Scientist: The target is a DUF7674 family protein from Mucilaginibacter: MDEENFISQLIGEFPEIKDDILDEDNLGLISLQIISFKVFTQKAIDAEDLKLVKRCFLFVDRVFDAVSPSTNNSLVISYLVKLVFKENCQAINLLSFKLSKVIVEYNQAFYVGSENNKLNRFIRNFDLDQS

The starting design is a 66-residue minibinder: SLREKYIKEIERLVPVIKKRYGFSDEEAEELLSIFKEIYKTVKEANNGDDEAAFWHVLFYITLFFF

Predicted starting complex, target first:
Amino acid sequence: MDEENFISQLIGEFPEIKDDILDEDNLGLISLQIISFKVFTQKAIDAEDLKLVKRCFLFVDRVFDAVSPSTNNSLVISYLVKLVFKENCQAINLLSFKLSKVIVEYNQAFYVGSENNKLNRFIRNFDLDQS
Amino acid sequence: SLREKYIKEIERLVPVIKKRYGFSDEEAEELLSIFKEIYKTVKEANNGDDEAAFWHVLFYITLFFF
């Protein structure tokens, strides 16, 4: 499944986010298009819309092994590991064993110990300046 | 090369961040420089692995800006 086919299937399943996915700023940047879907899923998680959350997770489960390696990495980094589940959130139980295992294995293997003081300073300065 | 591909992708992401946060040209240039430094540092720490470098940078881009 190439990236165009993946995006077409994503929009076909979730037409309500078509304009966000196809925003001119996101075109040709598959990770940003996937971020639009992540935001949509996160809103469903936060709203406790478990039916919608399950639809989102089933879509990802269906395509995960069929997409290109690059799209697969983007689904891990920009979607799966970026989802936030509050304490006692039932939505986390809707992840398949396969997707849950991907998240756990990523978190065990990913080296996040490279701290960058310049990036941290940049982030801090703009949080203050952009309020 | 793989480095050229990944650096070009990072360069395409910075204008989107600039627009989203209203950064000046100088601020966007600083941010790009920081991402390239992280890319280089992670690549060197991982035996020249461009994949490790790119996905590490992308992790922080998506964490802080999206």

Where do they meet?

Colleague: The binder's three helices cover a mostly helical site. Helix 1 lies against target D25, L29 and L32, and helix 2 against target K118, L119, F122 and F126. Helix 3 reaches target residues including I35, I77, K82, F110 and I123. All the structures, and every gain, loss or unchanged result, are computed rather than measured.

Scientist: What does F64P, in helix 3, do?

Colleague: It is expected to hurt. Binder F64 rests against target L119 and I123, whereas the proline mutant cannot be placed reliably. Proline removes both the aromatic ring and a backbone hydrogen bond donor, so lost packing and a distorted helix are both plausible causes.

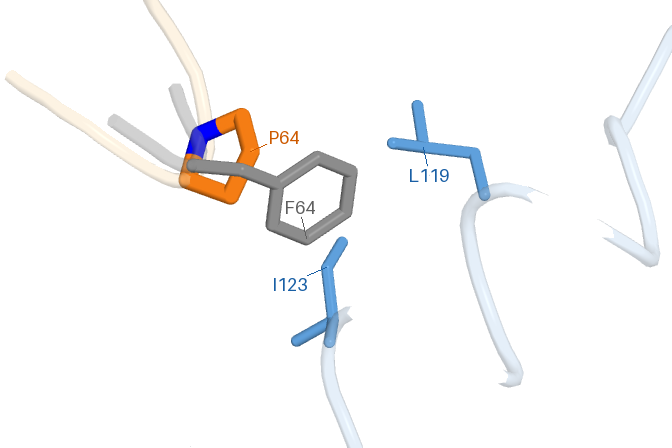
F64P is shown near target L119 and I123, with the old side chain gray, the new one orange and target residues blue. Only one of the repeated predictions is pictured each time, with dashes for its possible hydrogen bonds; the text goes by what most predictions agree on, which may be fewer bonds.

Scientist: And F65L, next door?

Colleague: That mutant is a poorer predicted binder than the start. Binder F65 touches target F122 and I123, and with leucine the binding arrangement becomes uncertain. Leucine is still hydrophobic, which suggests that the ring's size or shape matters.

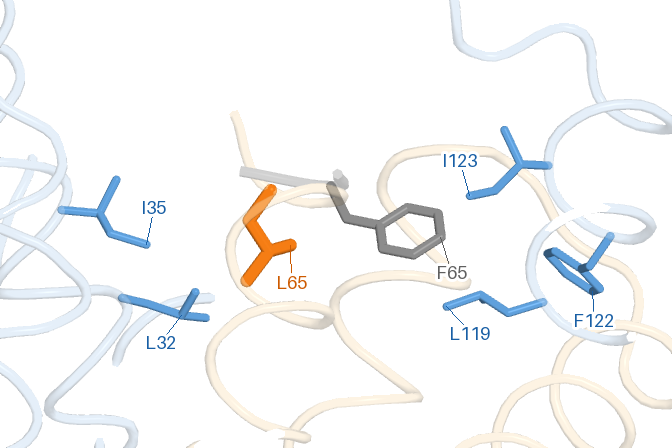
F65L is shown with target L32, I35, L119, F122 and I123.

Scientist: What about F59R, also in helix 3?

Colleague: The predicted effect is positive, and this becomes the current lead. Arginine keeps the phenylalanine's contacts with target I77, Y106 and F110 but leaves K82. Its long stem can pack while its charged tip may suit the aromatic rings. Elsewhere, binder Y60 gains target F110 and a hydrogen bond to E115, and binder F35 reaches target L119, though contacts with target S31, S74 and N116 are lost. The benefit may partly reflect this rearrangement.

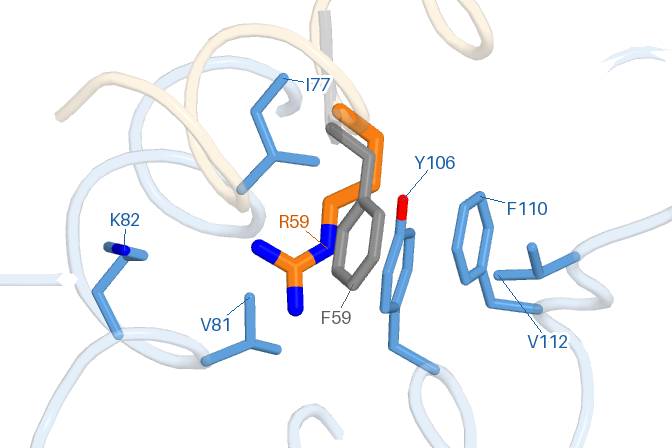
F59R is shown with target I77, K82, Y106 and F110.

Scientist: With R59 carried forward, how does F35Q in helix 2 fare?

Colleague: It is strongly disfavored by the calculation. Binder F35 touches target L119 in the current lead, but the mutant yields no dependable complex. Polar glutamine may be a poor substitute in hydrophobic packing, either against the target or within the binder.

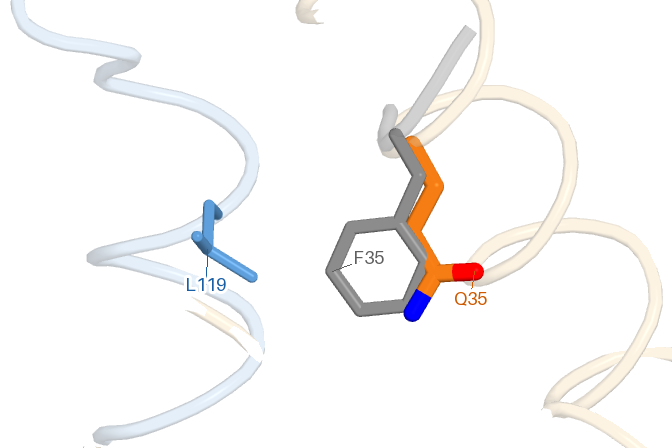
F35Q is shown beside target L119.

Scientist: What happens with K19Q in helix 1?

Colleague: It is expected to reduce affinity sharply. Binder K19 forms a salt bridge with target D25, and the glutamine mutant has no clear placement. A neutral amide can form hydrogen bonds but cannot pair charges with aspartate, which probably accounts for the loss.

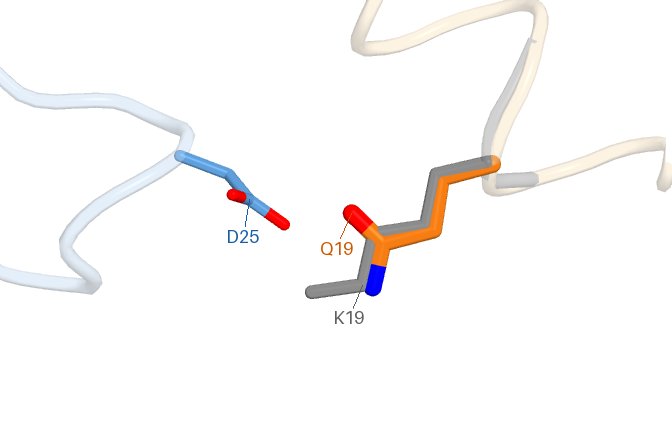
K19Q is shown near target D25, with the mutant laid onto the earlier design's pose.

Scientist: How about W55Y in helix 3?

Colleague: The predicted effect is negative. Binder W55 lies against target S70, N73 and I77. Tyrosine keeps the latter two and hydrogen bonds to S70, including its backbone. Some packing appears elsewhere, but binder Y60 loses target F110 and E115, and binder F35 loses target L119. The new hydrogen bonds apparently do not make up for the smaller ring and these shifts.

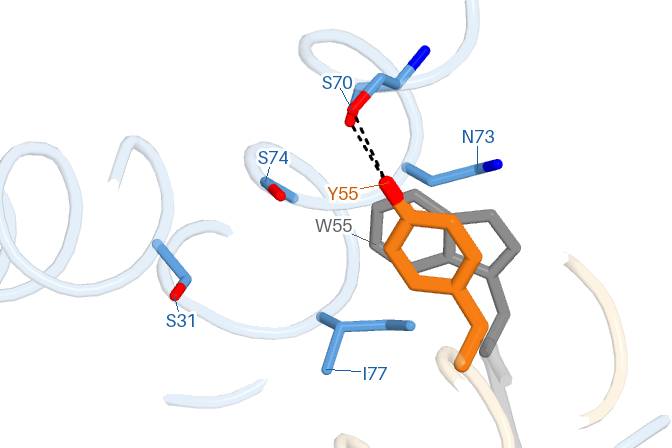
W55Y is shown with target S31, S70, N73, S74 and I77.

Scientist: And I34E in helix 2?

Colleague: This substitution is expected to hurt. Binder I34 spans target K118, L119 and F122, while glutamate retains only K118. Binder L63 and F64 pick up target V112, but binder Y60 and T62 lose hydrogen bonds to the target. Despite the nearby lysine, hydrophobic coverage seems more useful here than negative charge.

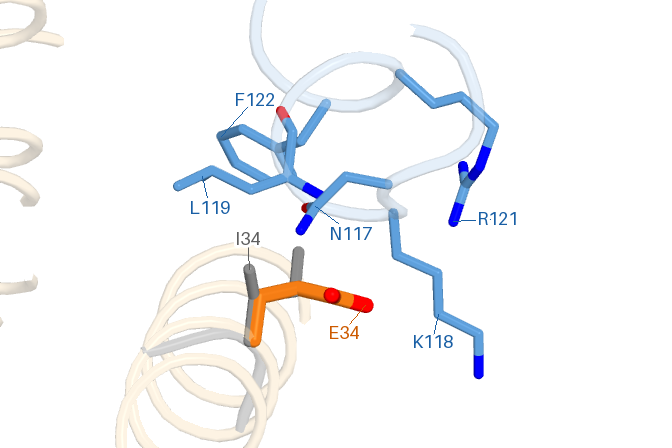
I34E is shown with target K118, L119, R121 and F122.

Scientist: What does L63N do in helix 3?

Colleague: It gives a much poorer predicted binder. Binder L63 only grazes target K82, yet the asparagine mutant cannot be positioned with confidence. That faint contact does not explain the loss. Asparagine is polar and less suited to helices, so it may disturb the binder's own structure.

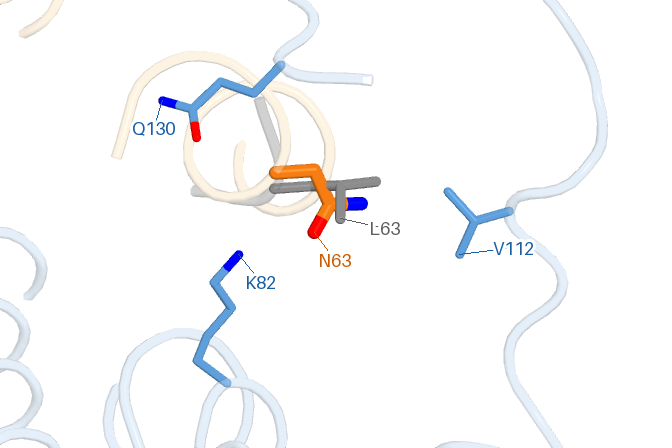
L63N is shown with target K82, V112 and Q130.

Scientist: What about L31M in helix 2?

Colleague: Predicted binding is essentially unchanged, so the current lead keeps leucine. Both side chains rest on target F122. Methionine is flexible, hydrophobic and similar in size, so it can probably fill the same space.

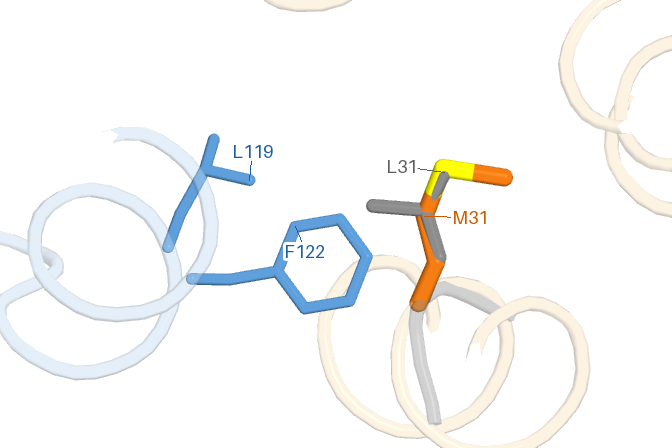
L31M is shown with target L119 and F122.

Scientist: Back in helix 1, how does K19N fare?

Colleague: The predicted effect is strongly negative. Asparagine cannot reproduce the salt bridge to target D25, and no reliable binding arrangement emerges. With both neutral amides disfavored, lysine's positive charge, perhaps together with its reach, looks important.

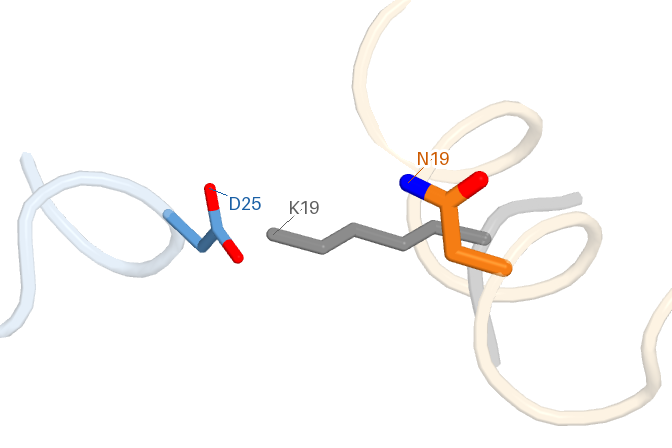
K19N is shown beside target D25.

Scientist: And R12Y in the same helix?

Colleague: It is expected to hurt considerably. Binder R12 hydrogen bonds to the backbone of target L27 and leans on L29, both in a loop. The tyrosine mutant's placement is uncertain. A rigid ring probably cannot present a donor to that backbone as flexible arginine does.

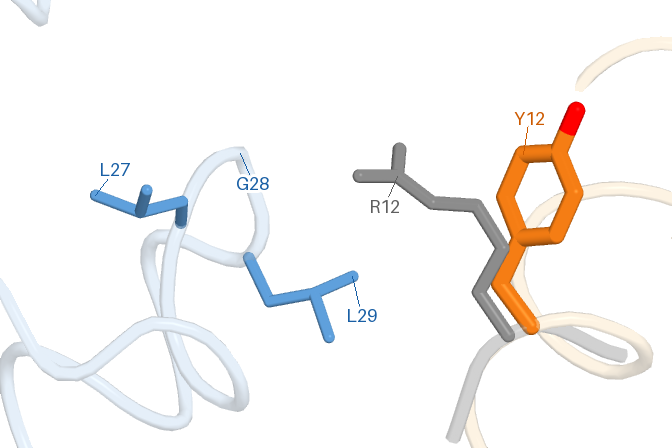
R12Y is shown with target L27, G28 and L29.

Scientist: What follows from Y21S, at the end of helix 1?

Colleague: The predicted effect is neutral, and the substitution is not kept. Binder Y21 contacts target L128, while serine just brushes target F126. Removing the ring at so little cost suggests that its contact with this target loop is dispensable.

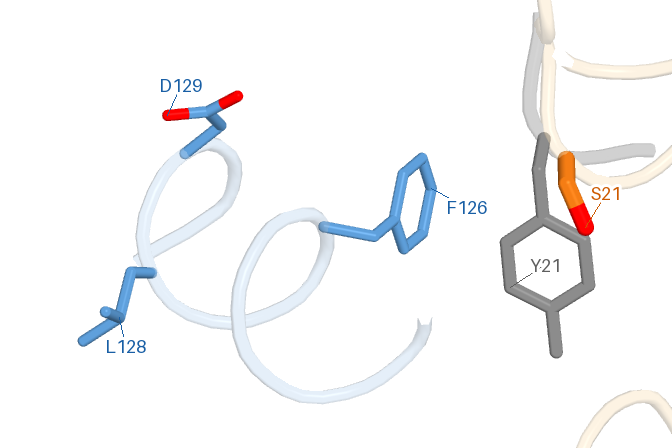
Y21S is shown with target F126, L128 and D129.

Scientist: How does F35V in helix 2 compare with the current lead?

Colleague: It is a poorer predicted binder. Valine loses the contact with target L119 and finds no lasting replacement. Binder I38 gains target N116, but binder H56 and Y60 lose target F110, and binder R59 loses target I77. The penalty is milder than with glutamine, suggesting that both hydrophobicity and bulk count here.

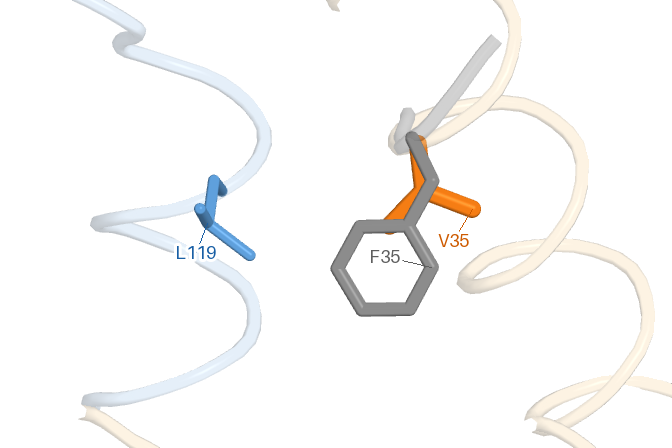
F35V is shown beside target L119.

Scientist: What about F66N, the binder's terminal residue?

Colleague: The calculation heavily disfavors it. Binder F66, just beyond helix 3, sits against target L32 and I35, and the mutant has no trustworthy bound position. A small polar amide is probably a poor partner for those aliphatic side chains.

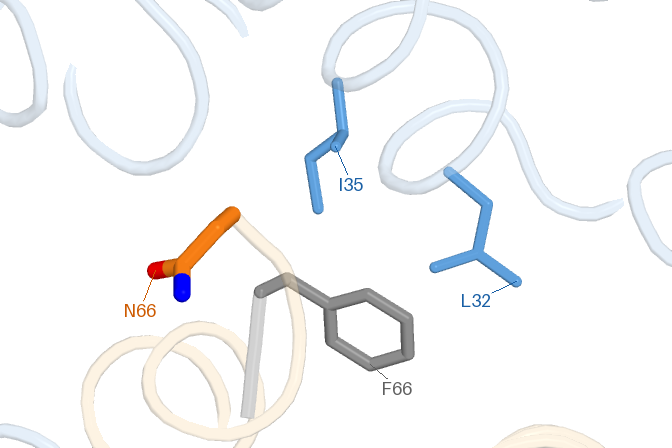
F66N is shown with target L32 and I35.

Scientist: And L31W in helix 2?

Colleague: It is expected to reduce affinity greatly. Binder L31 meets target F122, but with tryptophan the complex is no longer well defined. Since methionine is tolerated, the likely problem is a large, rigid ring in limited space.

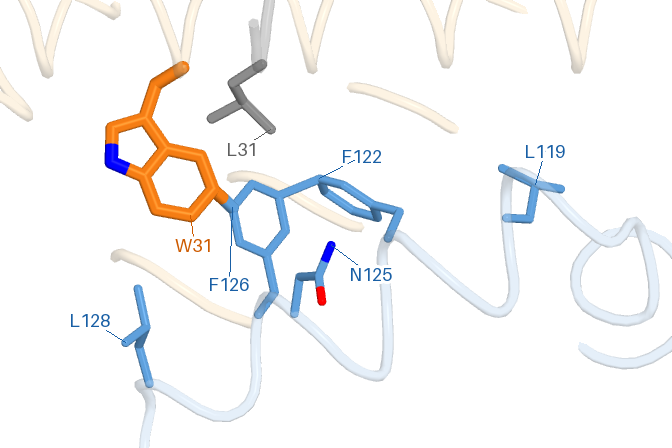
L31W is shown with target L119, F122, N125, F126 and L128.

Scientist: What does L13H do in helix 1?

Colleague: It is expected to enhance affinity greatly, making L13H/F59R the current lead. Histidine touches target L29 and L32, just as leucine does, and binder F35 loses target L119, so the contacts do not explain the gain. The flat, partly polar ring may fit this spot better, but that is conjecture.

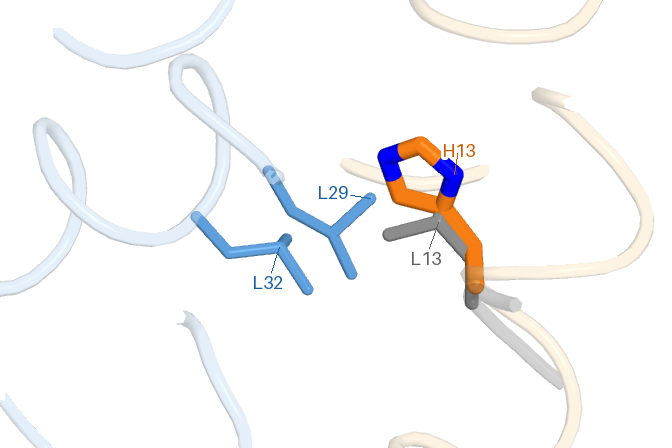
L13H is shown with target L29 and L32.

Scientist: On that background, what about F66L at the terminus?

Colleague: This mutant is a far poorer predicted binder. Leucine still meets target L32 and I35, but other contacts shift. Binder I38 and T41 lose target E115, and binder H56 loses target F110, while new contacts form with target L29, S114 and N116. Together with F66N, this suggests that the position needs phenylalanine's size or shape as well as its hydrophobicity.

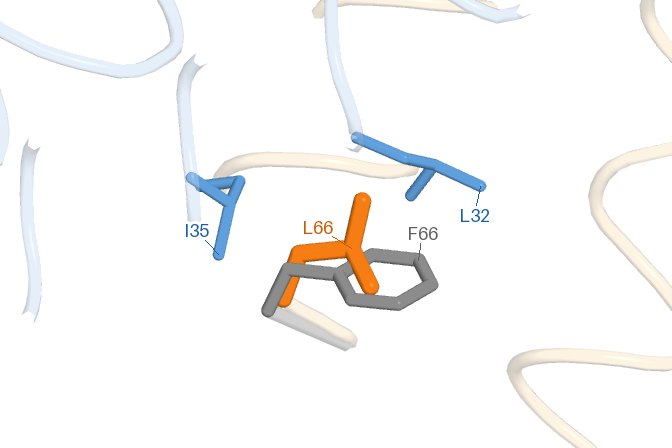
F66L is shown with target L32 and I35.

Scientist: Which design comes out best overall?

Colleague: L13H/F59R, a far better predicted binder than the start, with a confidently modelled interface: SLREKYIKEIERHVPVIKKRYGFSDEEAEELLSIFKEIYKTVKEANNGDDEAAFWHVLRYITLFFF

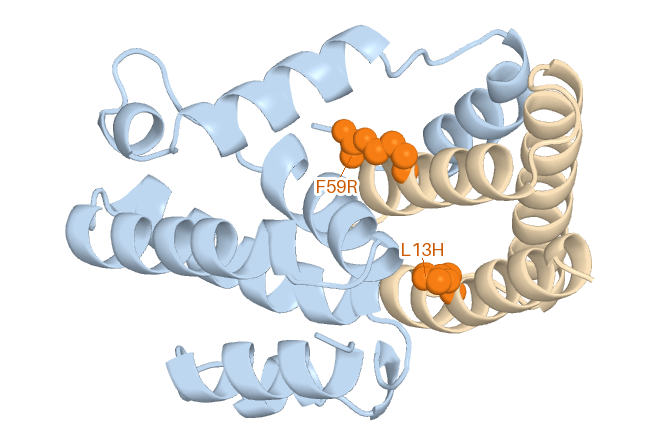
The final complex is shown with the target pale blue, the binder pale orange and the side chains changed by L13H/F59R as orange spheres.

Scientist: So what does this target want from a binder?

Colleague: On helix 1, the predictions favor histidine at 13 against target L29 and L32, arginine at 12 to hydrogen bond with the target loop backbone, and positively charged lysine at 19 opposite target D25.

On helix 2, they favor medium-sized hydrophobic side chains: leucine or methionine at 31 against target F122, and isoleucine at 34 across target K118, L119 and F122. Phenylalanine is preferred at binder position 35, perhaps for internal support, since the best design lacks its target contact.

On helix 3 and the tail, they favor tryptophan at 55 against target S70, N73 and I77, and arginine at 59 against target I77, Y106 and F110. They also favor keeping binder L63, F64 and F65, with binder F66 covering target L32 and I35.

Binder position 21 tolerates serine. Elsewhere, the calculations argue against neutral amides at 19, tyrosine at 12, tryptophan's bulk at 31, proline at 64, polar replacements at 34, 35, 63 or 66, and smaller side chains at 35, 55, 65 or 66.